# Mutating a minibinder against steroid delta-isomerase

The target was a steroid delta-isomerase from Mycobacteriales, possibly one domain of a larger protein.

Target sequence: MPSAEEIKKIVESYVDLVANGTPEQVADLYAADATVEDPIGADIRNTRESLIEFYGVIAAMDKVTSELHWSKIAGDTAVFEFTLITEAGGSAFKITPVDIMVFDNDGKIKTMRAVWSAEDLQTL

Starting binder, 80 residues: NPYAGLTDEELEAIFEEVVAEVDKEFPGVRLLGMTLDQLKQLFILMIHDAVKKGNPNPVEDQKKHLRKVLRKMLARKAAQ

The predicted pose of the binder on its target:
């Protein structure tokens, strides 16, 4: 099991890569059998192809910025909040989800559940 | 404002027109599944925001950006 410090660095990498990396780099943080529920209540994404498609939406925007606000780590679990701002077509939107990640013994993300709802999406 | 009366149903129809156009150029857009549904929700939201802000071309600007997004995603998928 990775240390809390190692998990915190992986969380920091995730937040940075979502905005500044490729969808493939984000997907590489995940275990092969990982599941993503984003937001809570959405259908589960459980293949690398589906994860690349998901993060590919963000990567196709004209401009993306991210900022990690806080994280809490206990055992194999991280809970963290970050802001994502995306710009496309002269429009911009902002979301500040709280993510719940469970890690495997190799430091890969095994499950990710993002806590937000439609009312949390802000147009700028 | 000629766009003040646009309904979500009308915007869904416009979204489907763009998808059909892209599908002719890049077969496979419909395999995006649930990601395509998420793009539709964003398209509608972004047009409502653009109309609220007085963008003179809210629909055409967002159609242009949606084409770009879909082409980028399909090109990435084809390269795998």

The target's site comprised a charged edge (Asp43, Arg45, Glu49, Glu53), a largely nonpolar middle (Val57, Ala60, Ala88, Phe93) and the C-terminal tail around Thr123. The binder engaged it mainly through helices 2 and 3. All structures and binding effects described here were computed, not measured.

## p.His65Leu, p.Lys72Phe and p.Lys77Leu

The binder with these helix 3 mutations was a weaker predicted hit than its parent, the starting design. Leu65 kept target Ala88 but lost Gly89, Phe72 spread from target Ala60 onto Gly56 and Ala59, and Leu77 replaced salt bridges to target Glu49 and Glu53 with packing. The binder also lost helix 2 contacts with target Ser91 and Phe93.

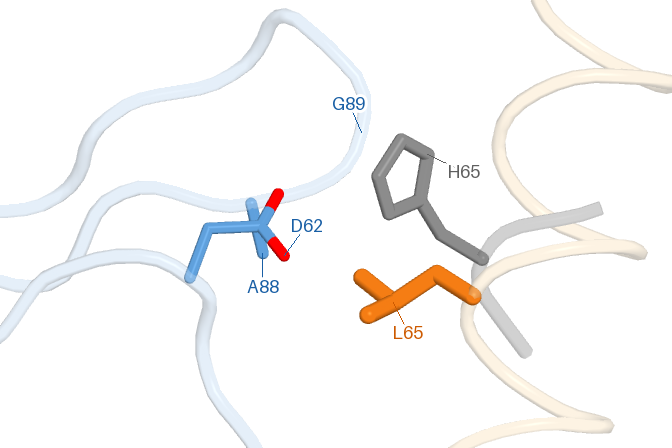
p.His65Leu, with the old side chain gray, the new one orange, and target Asp62, Ala88 and Gly89 blue. Each close-up shows one of several predicted models, with close polar atoms joined by dashes; the text follows the consensus of the predictions, so the two can differ.

## p.Met34Ile

With p.Met34Ile, predicted binding held steady. On helix 2, isoleucine lay against target Asp43 and Arg45 as methionine had, suggesting room for a branched side chain. Like every tie, it left the parent unchanged.

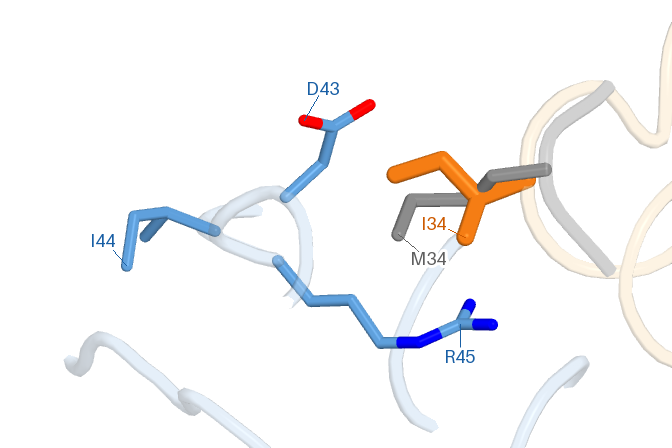
p.Met34Ile beside target Asp43, Ile44 and Arg45.

## p.Met34Thr, p.Lys52Val and p.His65Leu

The modelled interaction between the target and this variant was essentially unaffected. The shorter Thr34 only grazed target Asp43 and Arg45, position 52 had no lasting contact before or after, and Leu65 again kept target Ala88 without Gly89. Close packing at position 34 appeared dispensable.

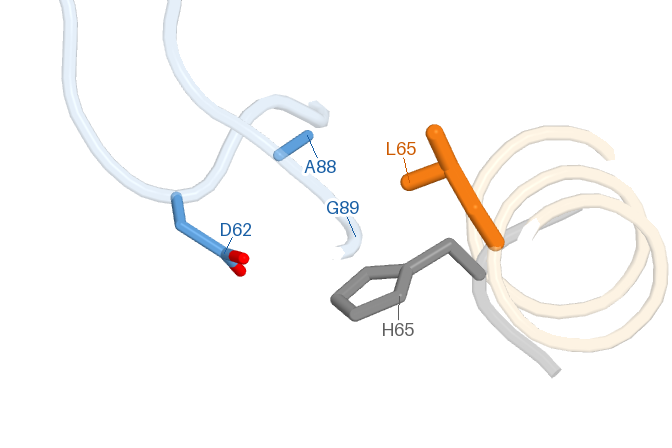
p.His65Leu with target Asp62, Ala88 and Gly89.

## p.Ala4Ser, p.Glu16Asp and p.Gln62His

These mutations were predicted to leave binding about the same. Binder positions 4, in a loop, and 16, in helix 1, stayed out of the interface. On helix 3, His62 preserved glutamine's hydrogen bond to the backbone of target Gly89, one polar side chain standing in for another.

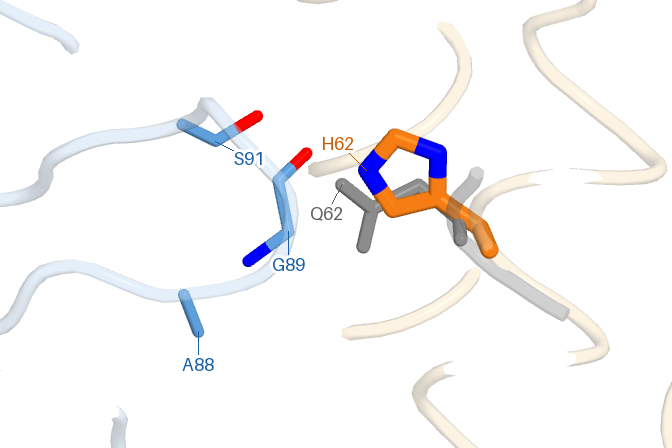
p.Gln62His near target Ala88, Gly89 and Ser91.

## p.Thr35Asp

The computed effect of p.Thr35Asp on binding was neutral. Threonine's hydrogen bond from helix 2 to target Arg45 became a salt bridge, but the new carboxylate also sat close to target Glu53, and binder Gln38 lost its bond to that arginine. Gains and penalties probably cancelled.

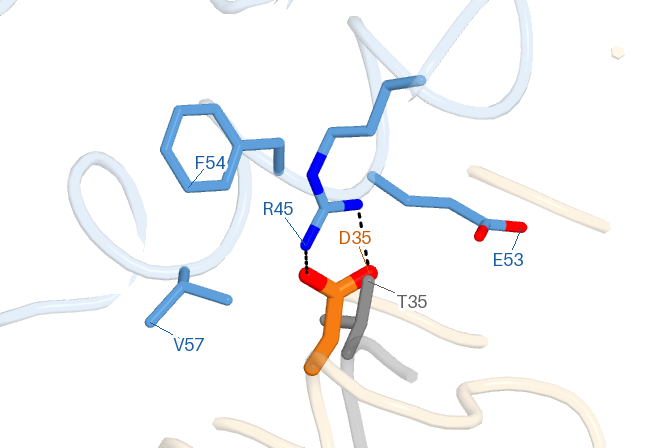
p.Thr35Asp among target Arg45, Glu53, Phe54 and Val57.

## p.Lys77Leu

With p.Lys77Leu alone in place, the binder was expected to bind much as before. Salt bridges to target Glu49 and Glu53 gave way to packing against the latter. Ion pairs often barely repay the cost of shedding water, which may explain the tolerance.

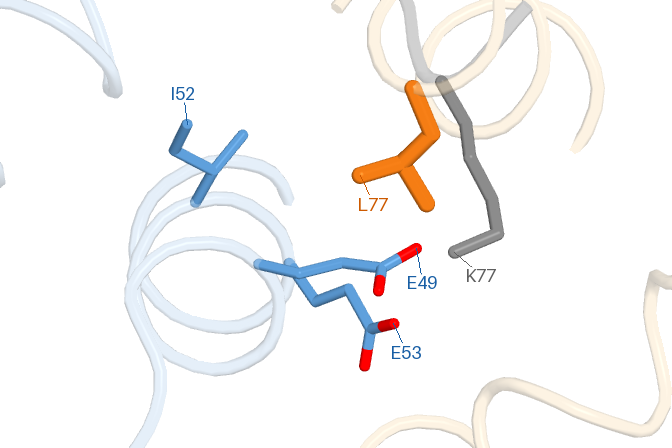
p.Lys77Leu facing target Glu49, Ile52 and Glu53.

## p.Met34Asn

The binder with p.Met34Asn was a predicted hit comparable to the parent. Asparagine only brushed target Asp43 and Arg45, where methionine had packed. As with threonine, a small polar residue seemed sufficient at this charged edge.

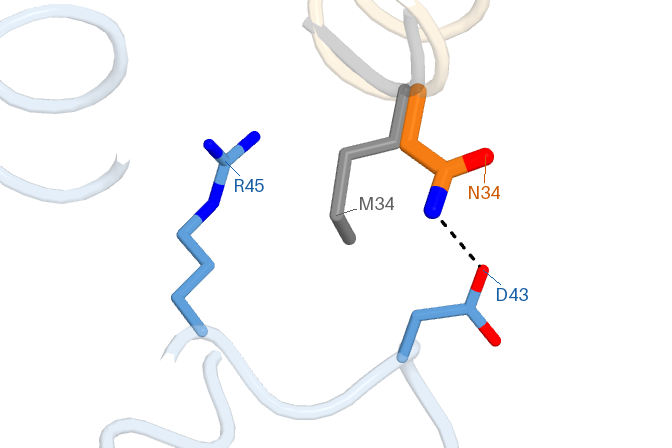
p.Met34Asn next to target Asp43 and Arg45.

## p.Lys68Glu

With p.Lys68Glu, modelled binding stayed level. Reversing this helix 3 charge removed the salt bridge to target Asp62, while binder Gln80 gained a hydrogen bond to target Glu24. Either the bridge mattered little or the new bond compensated.

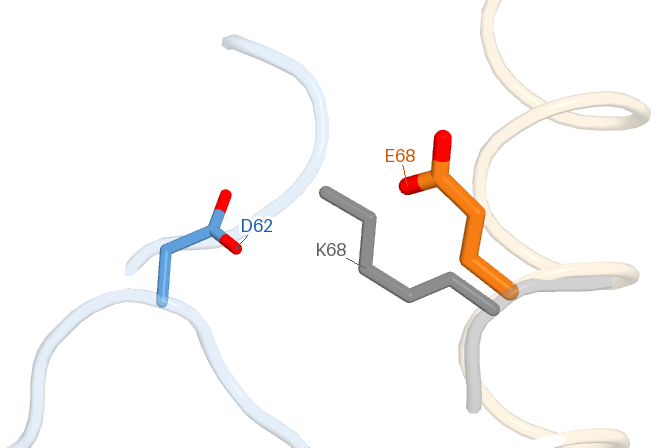
p.Lys68Glu and target Asp62.

## p.Leu42Val, p.Val69Trp and p.Lys72Tyr

The predicted interaction with this variant suffered severely. In the parent, Leu42 touched target Phe93, while Val69 and Lys72 both rested on target Ala60. The variant could not be placed reliably, so its contacts were unknown. Tryptophan may have been too large to fit against the target helix, but no mutation was isolated.

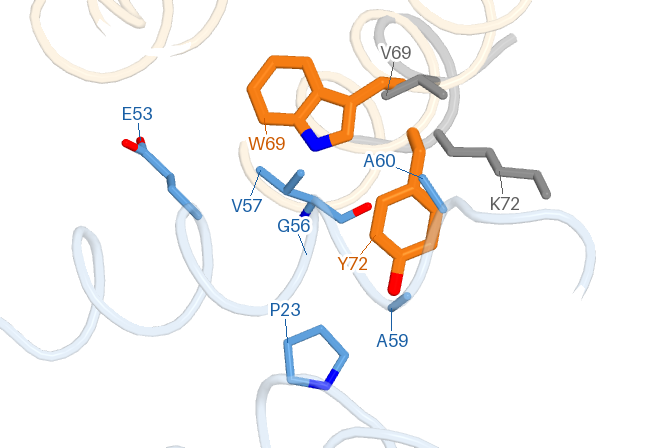
p.Lys72Tyr and p.Val69Trp with target Pro23, Glu53, Gly56, Val57, Ala59 and Ala60.

## p.His65Val

The p.His65Val mutation was predicted to strengthen binding greatly, and this variant became the parent. Valine kept target Ala88 and released Gly89 as the binder shifted. Binder Leu45 reached target Ala118, and binder Met46 reached target Leu121 and Thr123, although some contacts with target Glu53, Ser91 and Phe93 were lost.

A compact, beta-branched residue perhaps let the helices settle better. Hydrophobicity alone seemed insufficient, since leucine here had brought no gain, albeit always alongside other mutations.

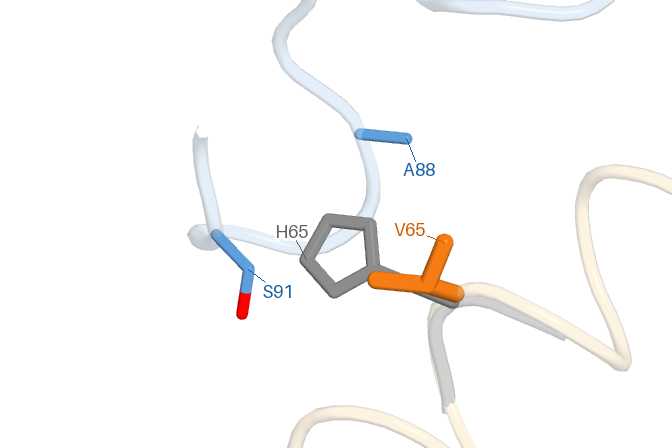
p.His65Val near target Ala88 and Ser91, with the old binder superposed on the new pose.

## p.Asp49His, p.Ala50Asn and p.Lys64Glu

The computed effect of these mutations on binding was negative relative to the Val65 parent. On helix 2, Asp49 had hydrogen-bonded to both the side chain and backbone of target Thr123, and His49 lost the backbone bond. Asn50 gained a bond to target Ser91, while Glu64 gave up a glancing contact with target Gly89. Binder Met46 also left target Thr123, so a looser hold on the tail was one possible cause.

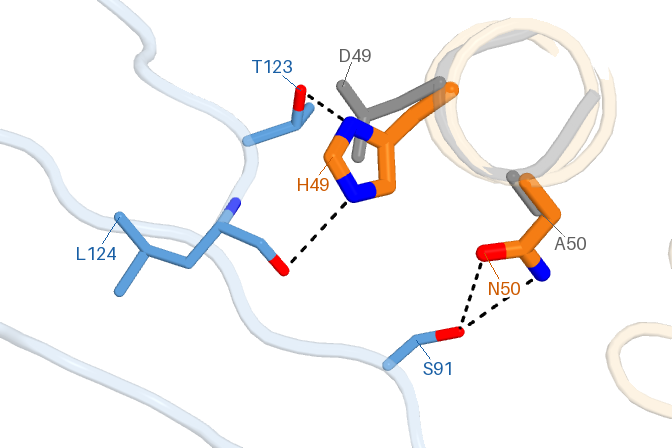
p.Asp49His and p.Ala50Asn near target Ser91, Thr123 and Leu124, with the old binder superposed on the new pose.

## p.Asp49Asn, p.Lys53Glu and p.Lys68Arg

With these mutations in place, the binder was expected to match the parent. Asn49 bonded to the backbone of target Leu121 instead of Thr123, and Glu53 lost lysine's bond to the target Thr123 backbone. Arg68 retained the salt bridge to target Asp62, which binder Lys72 now joined. The new polar contacts may have offset the losses.

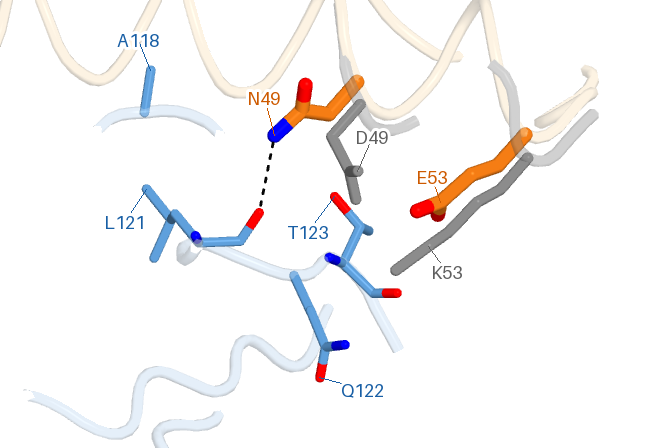
p.Asp49Asn and p.Lys53Glu along target Ala118, Leu121, Gln122 and Thr123.

## p.Asp49Thr, p.Ala50Asn and p.Val69Ile

This variant was a weaker predicted hit than the parent. Thr49 touched target Thr123 without aspartate's hydrogen bonds, and Asn50, like alanine, merely skimmed it. Ile69 kept valine's contacts with target Ala60 and Met61. Lost bonding to the tail's backbone was again a plausible cause, though both weakened position 49 variants also carried Asn50.

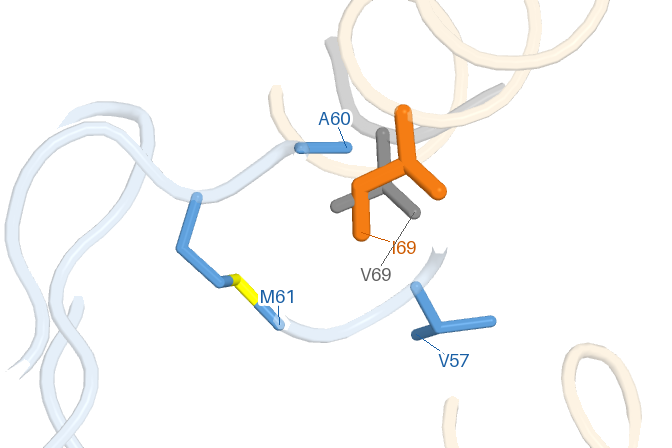
p.Val69Ile against target Val57, Ala60 and Met61.

## p.Thr35Tyr, p.Ala50Thr and p.Val69Tyr

With these mutations, predicted binding weakened sharply, and no dependable binding mode emerged. The parent's Thr35 had bonded to target Arg45 and Glu53, its Ala50 had grazed target Thr123, and its Val69 had packed against target Ala60 and Met61. Another collapse with an aromatic at position 69 suggested crowding, although Tyr35 or Thr50 could have contributed.

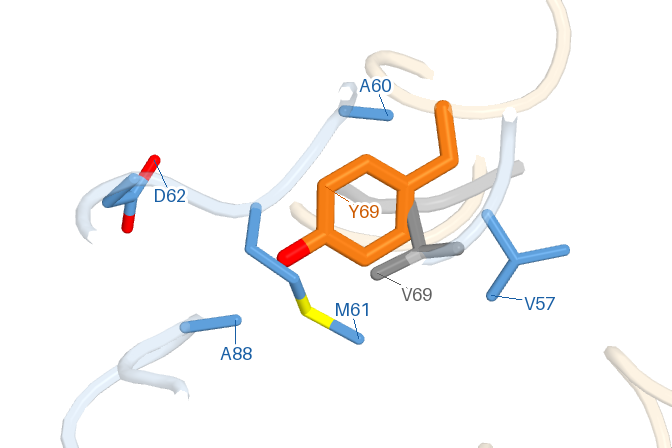
p.Val69Tyr with target Val57, Ala60, Met61, Asp62 and Ala88.

## p.Val69Ile

The modelled interaction with the p.Val69Ile variant was about as favorable as the parent's. Isoleucine still met target Ala60 and Met61, while the binder shifted, trading contacts at target Ala118, Leu121 and Thr123 for others at Glu53, Ser91 and Phe93. Tolerance of the extra carbon pointed to positions 49 and 50 in the earlier Ile69 combination.

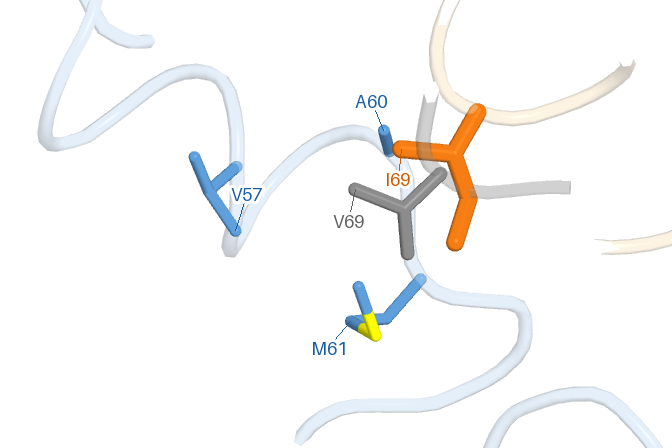
p.Val69Ile beside target Val57, Ala60 and Met61.

## p.Leu6Lys, p.Met34Ile and p.Met46Ala

With these mutations in place, the binder was predicted to bind far better, and all were kept. Loop position 6 remained outside the interface, and Ile34 preserved packing against target Asp43 and Arg45. Ala46 scarcely reached target Phe93, Leu121 and Thr123, which methionine had pressed against. Binder Leu32 regained target Glu53, and binder Lys77 lost its bridge to target Glu49.

Because p.Met34Ile had been neutral in the starting design, relief of crowding at position 46 was a reasonable guess. That mutation was never isolated, however, and the contacts alone did not explain so large a gain.

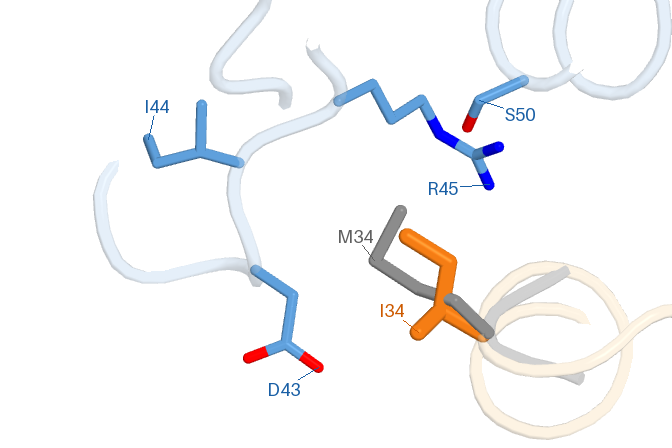
p.Met34Ile with target Asp43, Ile44, Arg45 and Ser50.

## The final design and the target's preferences

The best design carried p.Leu6Lys, p.Met34Ile, p.Met46Ala and p.His65Val. It had a confidently modelled interface and was predicted to bind far better than the start.

Final sequence: NPYAGKTDEELEAIFEEVVAEVDKEFPGVRLLGITLDQLKQLFILAIHDAVKKGNPNPVEDQKKVLRKVLRKMLARKAAQ

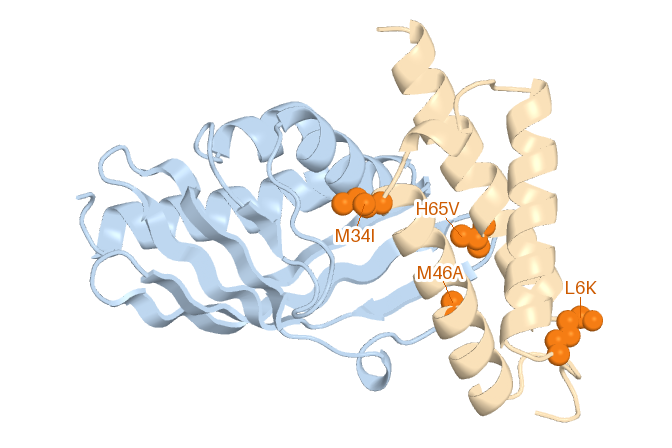
The final complex, with the target pale blue, the binder pale orange and the mutated side chains as orange spheres.

The predictions favored compact nonpolar residues in the middle of the binder's interface. The clearest case was Val65, against target Ala88 and Phe93. Valine or isoleucine suited position 69, over target Ala60 and Met61, and alanine was tentatively favored at 46. Binder Leu39 and Met73, never varied, covered target Val57.

Around that core, the best models kept hydrogen bonds from binder Thr35 and Gln38 to target Arg45, and from binder Asp49 and Lys53 to target Thr123. Position 34 was permissive, and the salt bridges from 68 and 77 were individually expendable in the starting design. With evidence from combined mutations only, the predictions argued against aromatics at 69, and against pairing Asn50 with a residue at 49 that no longer bonded to the backbone of the target's tail.